Designing a minibinder against a Haloglomus N-acetyltransferase

The target is an N-acetyltransferase from Haloglomus.

Target sequence: MPGPVFLETERLELRTVEEEDADLVQEGRMNPEIRRYITSFRAPRSHAAVAEEVPADDGVHLFVVPRAGEHGGRSVGRAALDHVDETDGWANISFWLFPEAQGSGYATEAAAHLVAFGFRERGLRRITANAVAPNEGSIAVLGRLGFTHEGTQREKTMVDGEYVDLELYGLLRREWPGVDAVLDID

Starting binder: SLEEKYRRLYAAAKEAAEQRDDLDEDEKEEKAEAFAKKVMRIVKNLDEERFDRYLAKMGKHFNKWLEDN

This is the structural model for those sequences.
Amino acid sequence: MPGPVFLETERLELRTVEEEDADLVQEGRMNPEIRRYITSFRAPRSHAAVAEEVPADDGVHLFVVPRAGEHGGRSVGRAALDHVDETDGWANISFWLFPEAQGSGYATEAAAHLVAFGFRERGLRRITANAVAPNEGSIAVLGRLGFTHEGTQREKTMVDGEYVDLELYGLLRREWPGVDAVLDID
Amino acid sequence: SLEEKYRRLYAAAKEAAEQRDDLDEDEKEEKAEAFAKKVMRIVKNLDEERFDRYLAKMGKHFNKWLEDN
């Protein structure tokens, strides 16, 4: 059961990851459709190893929990600010949803609010993201959020037996128009 | 016509700024320009129909942005 609400959005609660949530964390790491695009999930981890990493000691790690509808009250994925550099004021953002919860704009909504939190409350000046080239969903989310494509690491990782590029993105605080401006497209 | 899109975003933000009692003329110009630049980044690649729908909401978003900044 996800922990307390840390951030609220129109449709979502972004909830802390608690020690007792190791099974849910493991479920995401073991899902073939999720790990297909997240290479760090490809090394199998024992339940005990996952449990020792939960909750994470640094960064911001949140479950995405819709308030209502088909998935109401259940975690459908994760959003995180990690690799925080306090000296230079930047962090990386990552997010994933279980396949059955994709397509409703939840990733964009969660990520937009986490970006806003990073800029306003964590004092970040820059947020980075990356996505493997075949991950069209994540790339579309980053475009919706106003991220700038900053480069390509050629054939950096393997997806479905083929080496693919890793696309690199960044967003500066001064470029951010606010959550409402971003989420009201369409 | 990226230049045309920016001009329209700026004009919409400026119209909203003109309705505000709490901004002087220099601030109206400065705030309208600043916001239009930020929004351009997220709407520049929209097709004409989607861009026009967003443009109709510029005043609402400009005012919210000012409240937050």

All structures and binding outcomes here are computed predictions rather than measurements.

Round 1. The I42W+H61R+K64Y+D68W variant is set against the incumbent, initially the starting binder, and its predicted binding is far inferior. In the incumbent, I42 on helix 2 packs against target V182 and I185. On helix 3, H61 hydrogen-bonds to target D184, K64 touches target D180, and D68 pairs with target R120. The variant has no reliable pose, so crowding by the larger side chains is only a possible explanation.

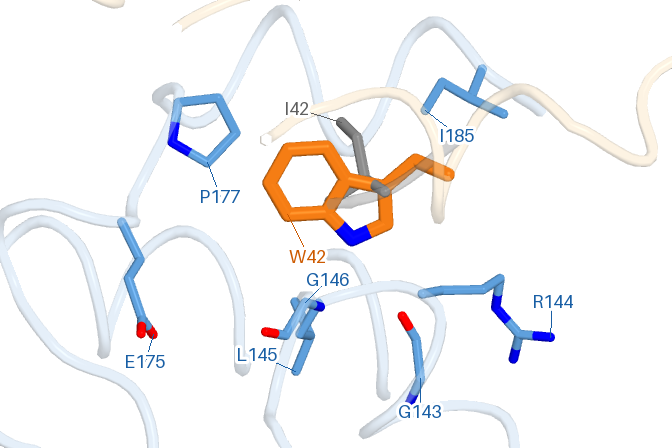
I42W near target E175, P177 and I185, with the old side chain gray, the new one orange and target residues blue. Only one of the repeated predictions is pictured each time, with dashes for its possible hydrogen bonds; the text follows the consensus of the predictions, so the two can differ.

Round 2. Benchmarked against the incumbent, M58N+H61N ranks lower for predicted binding. On helix 3, N58 gains a contact with target D184, but N61 loses the histidine's hold on target D180, A181 and D184. Binder K38 and K57 also lose hydrogen bonds to the target backbone, which new packing elsewhere apparently fails to offset.

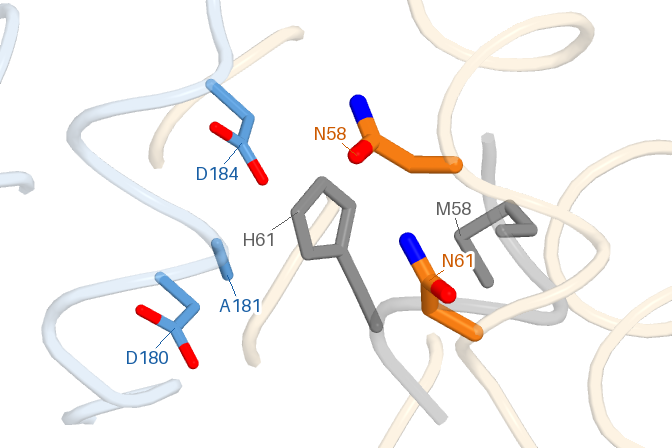
M58N+H61N near target D180, A181 and D184.

Round 3. Versus the incumbent, Q19E+K38A is predicted to bind far better, and both substitutions carry forward. A38 on helix 2 gives up the lysine's hydrogen bond to the backbone of target R174 but still rests against target E175 and P177. Binder W65 gains a hydrogen bond to the backbone of target W176. A methyl group may let the helices settle more comfortably, although E19 on helix 1 could also contribute despite having no lasting target contact.

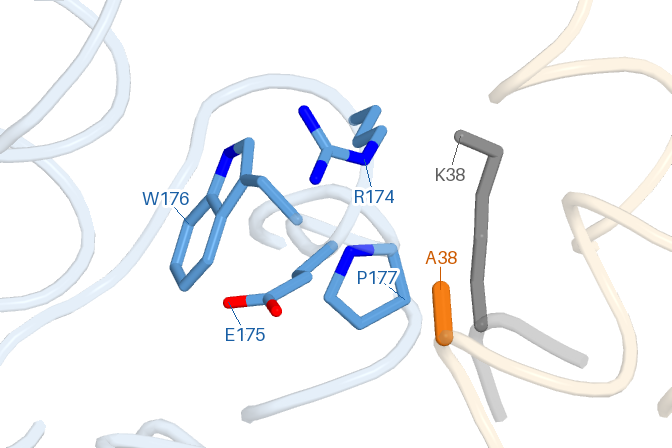
K38A beside target R174, E175, W176 and P177.

Round 4. For N45D+A56E+K60R+H61N, the computed binding outcome is positive, making this the incumbent. This time N61 packs against target D180 and A181 and keeps the hydrogen bond to target D184. Binder positions 57 and 60 lose their salt bridges to that residue, while K64 gains one with target D180. Neither D45 in the binder's loop nor E56 on helix 3 steadily touches the target. A compact amide may suit this acidic patch, but its effect is not isolated.

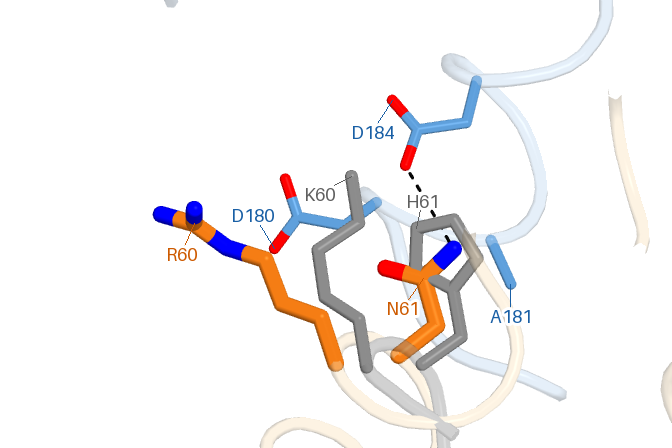
K60R+H61N near target D180, A181 and D184.

Round 5. When A38R+V43W+R53N is set against the incumbent, its modelled binding is far inferior. R38 restores the hydrogen bond to target R174, and W43 on helix 2 touches target I185 as valine does. On helix 3, N53 loses the salt bridge to target D186. The missing charge pair or the added bulk could be responsible.

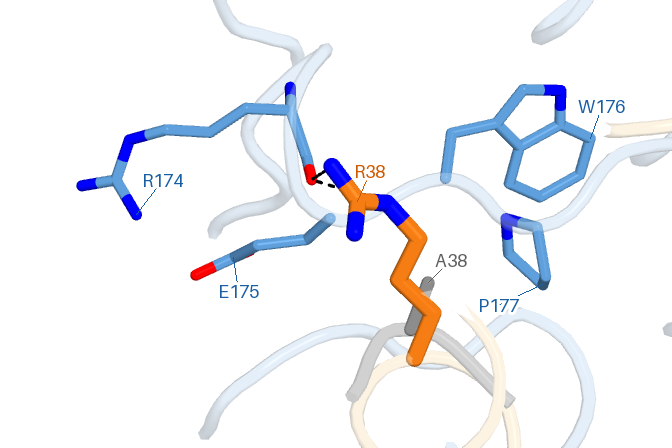
A38R beside target R174, E175, W176 and P177.

Round 6. Benchmarked against the incumbent, F35M+R41T+R53K ranks far lower for predicted binding. R41 on helix 2 uses its long, charged side chain to hydrogen-bond to target T148 and the G146 backbone while pairing with target E175. Threonine only grazes target G143 and G146. M35 also loses the phenylalanine's contact with target P177, and K53 scarcely reaches target D186, so all three may share the blame.

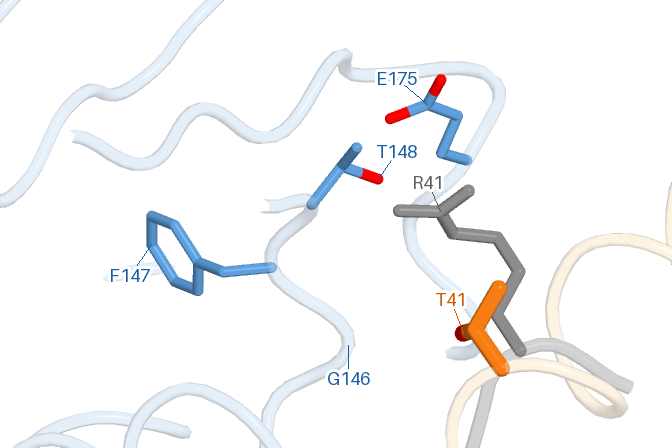
R41T near target G146, T148 and E175.

Round 7. Versus the incumbent, R41S+R50E+K57R+D68E is expected to bind far worse. Serine, like threonine, is too short to reproduce the network of R41. On helix 3, E50 loses a hydrogen bond to the backbone of target D186 and may be repelled by that acidic residue. The conservative replacements R57 and E68 keep their contacts, making them less likely culprits.

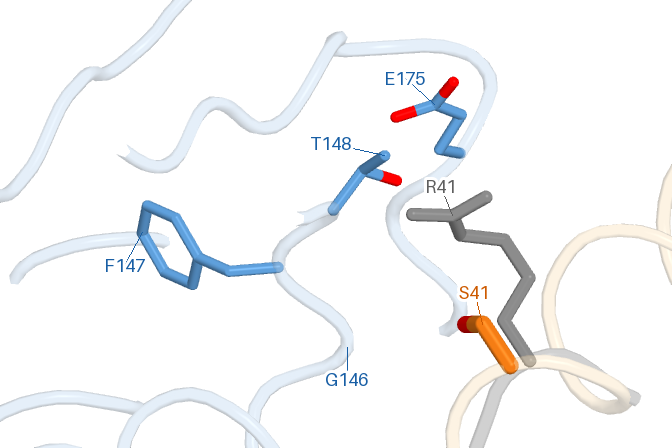
R41S near target G146, T148 and E175.

Round 8. For A38Y+N61Q, the computed binding outcome is strongly negative. Both substitutions enlarge binder residues that lie against the target, A38 at target P177 and N61 at target D180 and A181. Poor fit is plausible, but the variant cannot be placed with confidence, so no contacts confirm it.

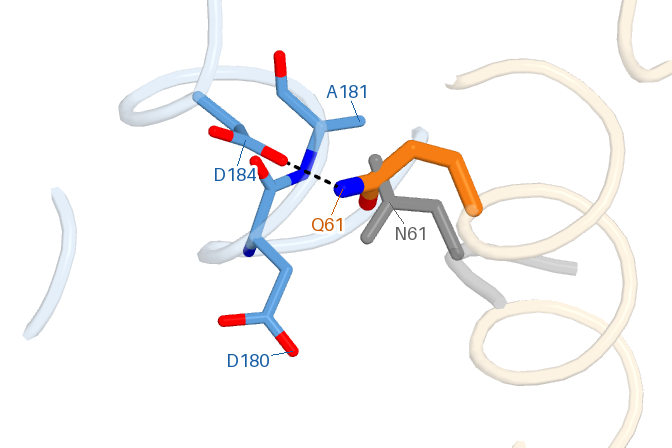
N61Q near target D180, A181 and D184.

Round 9. The K5W+A32V+M58N variant is set against the incumbent, and its predicted binding is superior, so all three substitutions are kept. They lie on helices 1, 2 and 3 respectively, with no persistent target contact before or after. The contacts do not explain the gain: binder V43 even loses its packing against target I185, and Y54 its hydrogen bond to target A181. M58N also appears in the losing variant of round 2, a reminder that one combination cannot settle a substitution's worth.

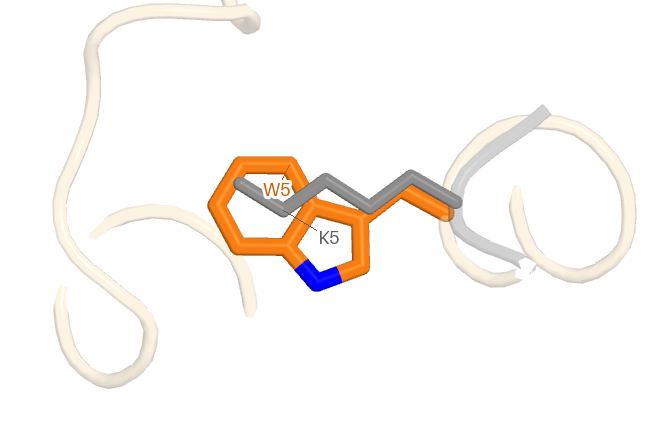
K5W, with no target residue close enough to be drawn.

Round 10. Benchmarked against the new incumbent, A38S+R41Y+K64V ranks far lower for predicted binding. Y41 hydrogen-bonds to target E175 but loses the salt bridge and the bonds to target G146 and T148. V64 still touches target D180 but cannot pair with its charge. These losses probably outweigh any benefit from the new hydrogen bond between S38 and target R174.

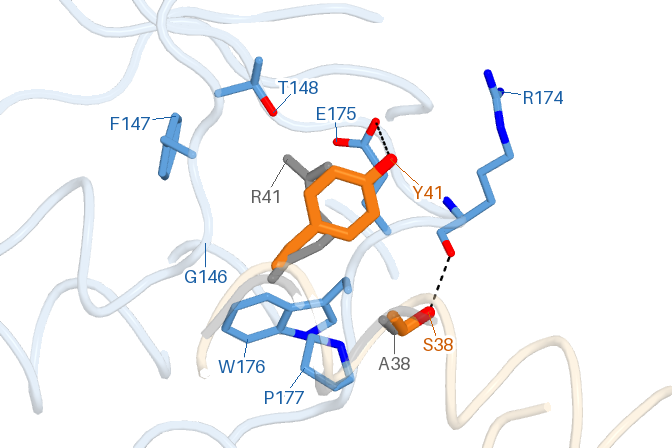
A38S+R41Y near target G146, T148, R174, E175 and P177.

Round 11. Versus the incumbent, L46F+N61H is predicted to bind far worse. F46 in the loop still meets target I185, and H61 adds a hydrogen bond to the backbone of target D180. However, binder I42 loses contact with target A181 and I185, and Y54 with target D184. The larger rings may disturb packing in a way that new polar contacts cannot repay.

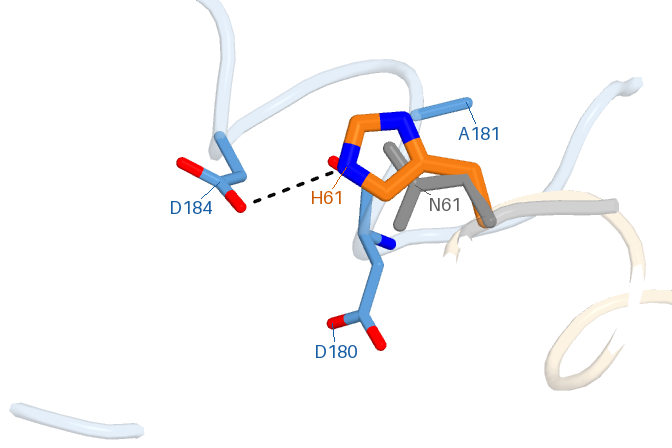
N61H near target D180, A181 and D184.

Round 12. For N61H+K64R+W65Y, the computed binding outcome is strongly negative. On helix 3, H61 keeps the hydrogen bond to target D184, and R64 the salt bridge to target D180. Y65 still touches target P177 but lacks the tryptophan's bond to the backbone of target W176, while binder I42 slips off that proline. The indole's ability to pack and donate a hydrogen bond in the same place may matter here.

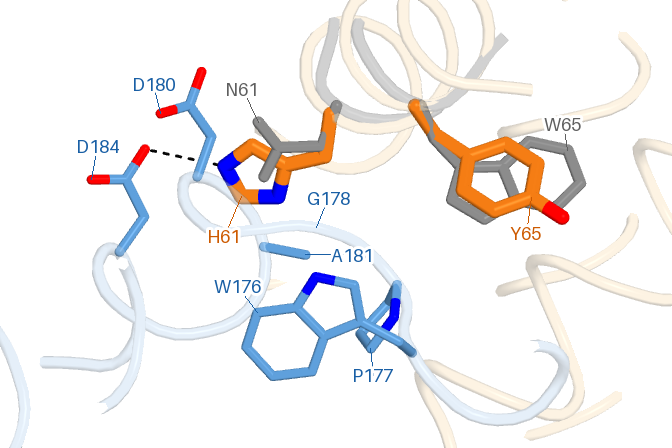
N61H+W65Y near target W176, P177, D180 and D184.

Round 13. Set against the incumbent, N61H+K64N+D68Q+N69D shows far inferior modelled binding. N64 and Q68 replace salt bridges to target D180 and R120 with hydrogen bonds, and the terminal D69 makes no lasting contact. H61 keeps the bond to target D184, but binder Y54 loses its packing there. Weaker charge complementarity along helix 3 is a reasonable reading.

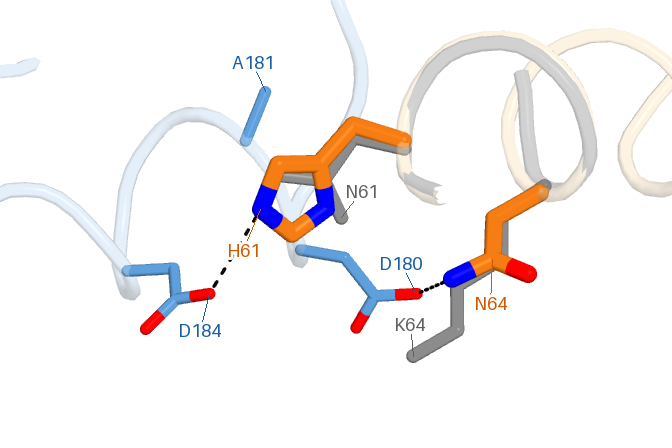
N61H+K64N near target D180, A181 and D184.

Round 14. Benchmarked against the incumbent, F35I+R53Y ranks far lower for predicted binding. It removes the helix 2 ring that rests on target P177 and the helix 3 charge that pairs with target D186. Aromatic rings often pack well against proline, so either loss could matter, but no dependable pose is available to inspect.

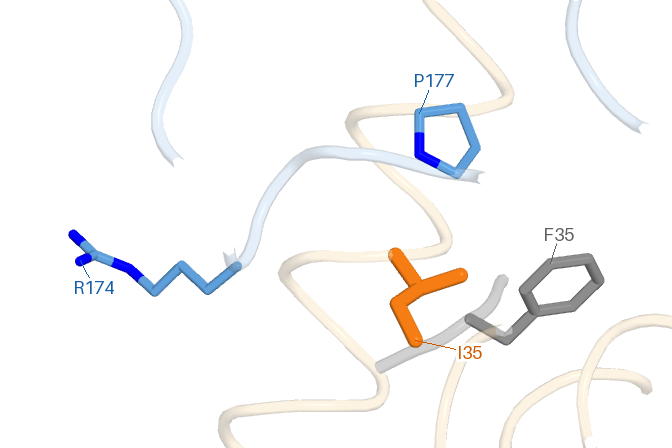
F35I near target R174 and P177.

Round 15. Versus the incumbent, A38Q+R60K+N61H is expected to bind far worse. Q38 lies along target residues R174 to P177 and hydrogen-bonds to their backbone, while H61 retains the bond to target D184. Yet K60 lacks the salt bridge that R60 makes to that aspartate in the current incumbent, and binder K64 releases target D180. Extra contact on helix 2 seems not to compensate for these losses on helix 3.

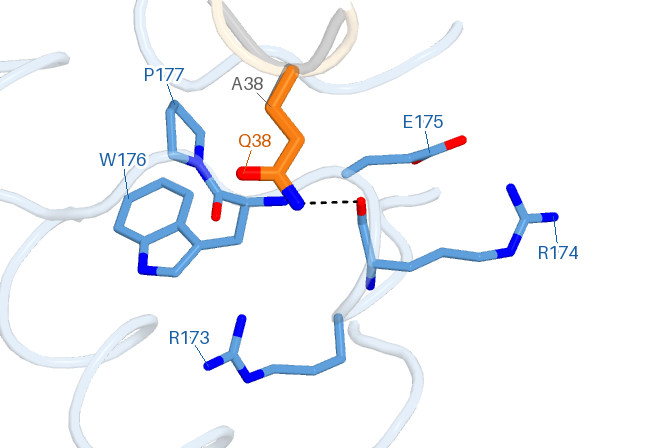
A38Q beside target residues R173 to P177.

The best design comes from round 9 and is predicted to bind far better than the start. It carries K5W+Q19E+A32V+K38A+N45D+A56E+M58N+K60R+H61N.

Final binder: SLEEWYRRLYAAAKEAAEERDDLDEDEKEEKVEAFAKAVMRIVKDLDEERFDRYLEKNGRNFNKWLEDN

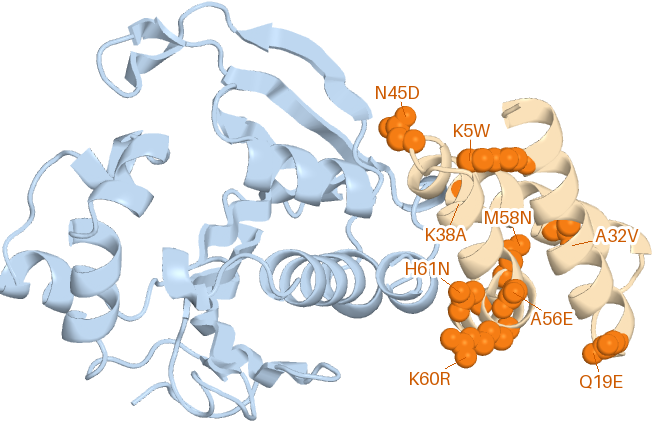
The final complex, with the target pale blue, the binder pale orange and side chains that differ from the start as orange spheres.

Against this target, the predictions favor a hydrophobic centre bordered by matched charges. Binder F35, I42, L46, Y54 and W65 together cover target P177, A181, V182 and I185, with W65 also bonding to the target backbone. Arginine at binder position 41 links target G146, T148 and E175. Basic residues at binder positions 50, 53, 57, 60 and 64 face target D180, D184 and D186, while acidic D68 pairs with target R120.

The predictions also favor alanine at binder position 38 and, in the later designs, asparagine at 61. They disfavor variants that replace these two or R41, add bulk at the interface, or remove its charge pairs, even when new hydrogen bonds appear. Because every round combines substitutions, each single-position preference remains an inference.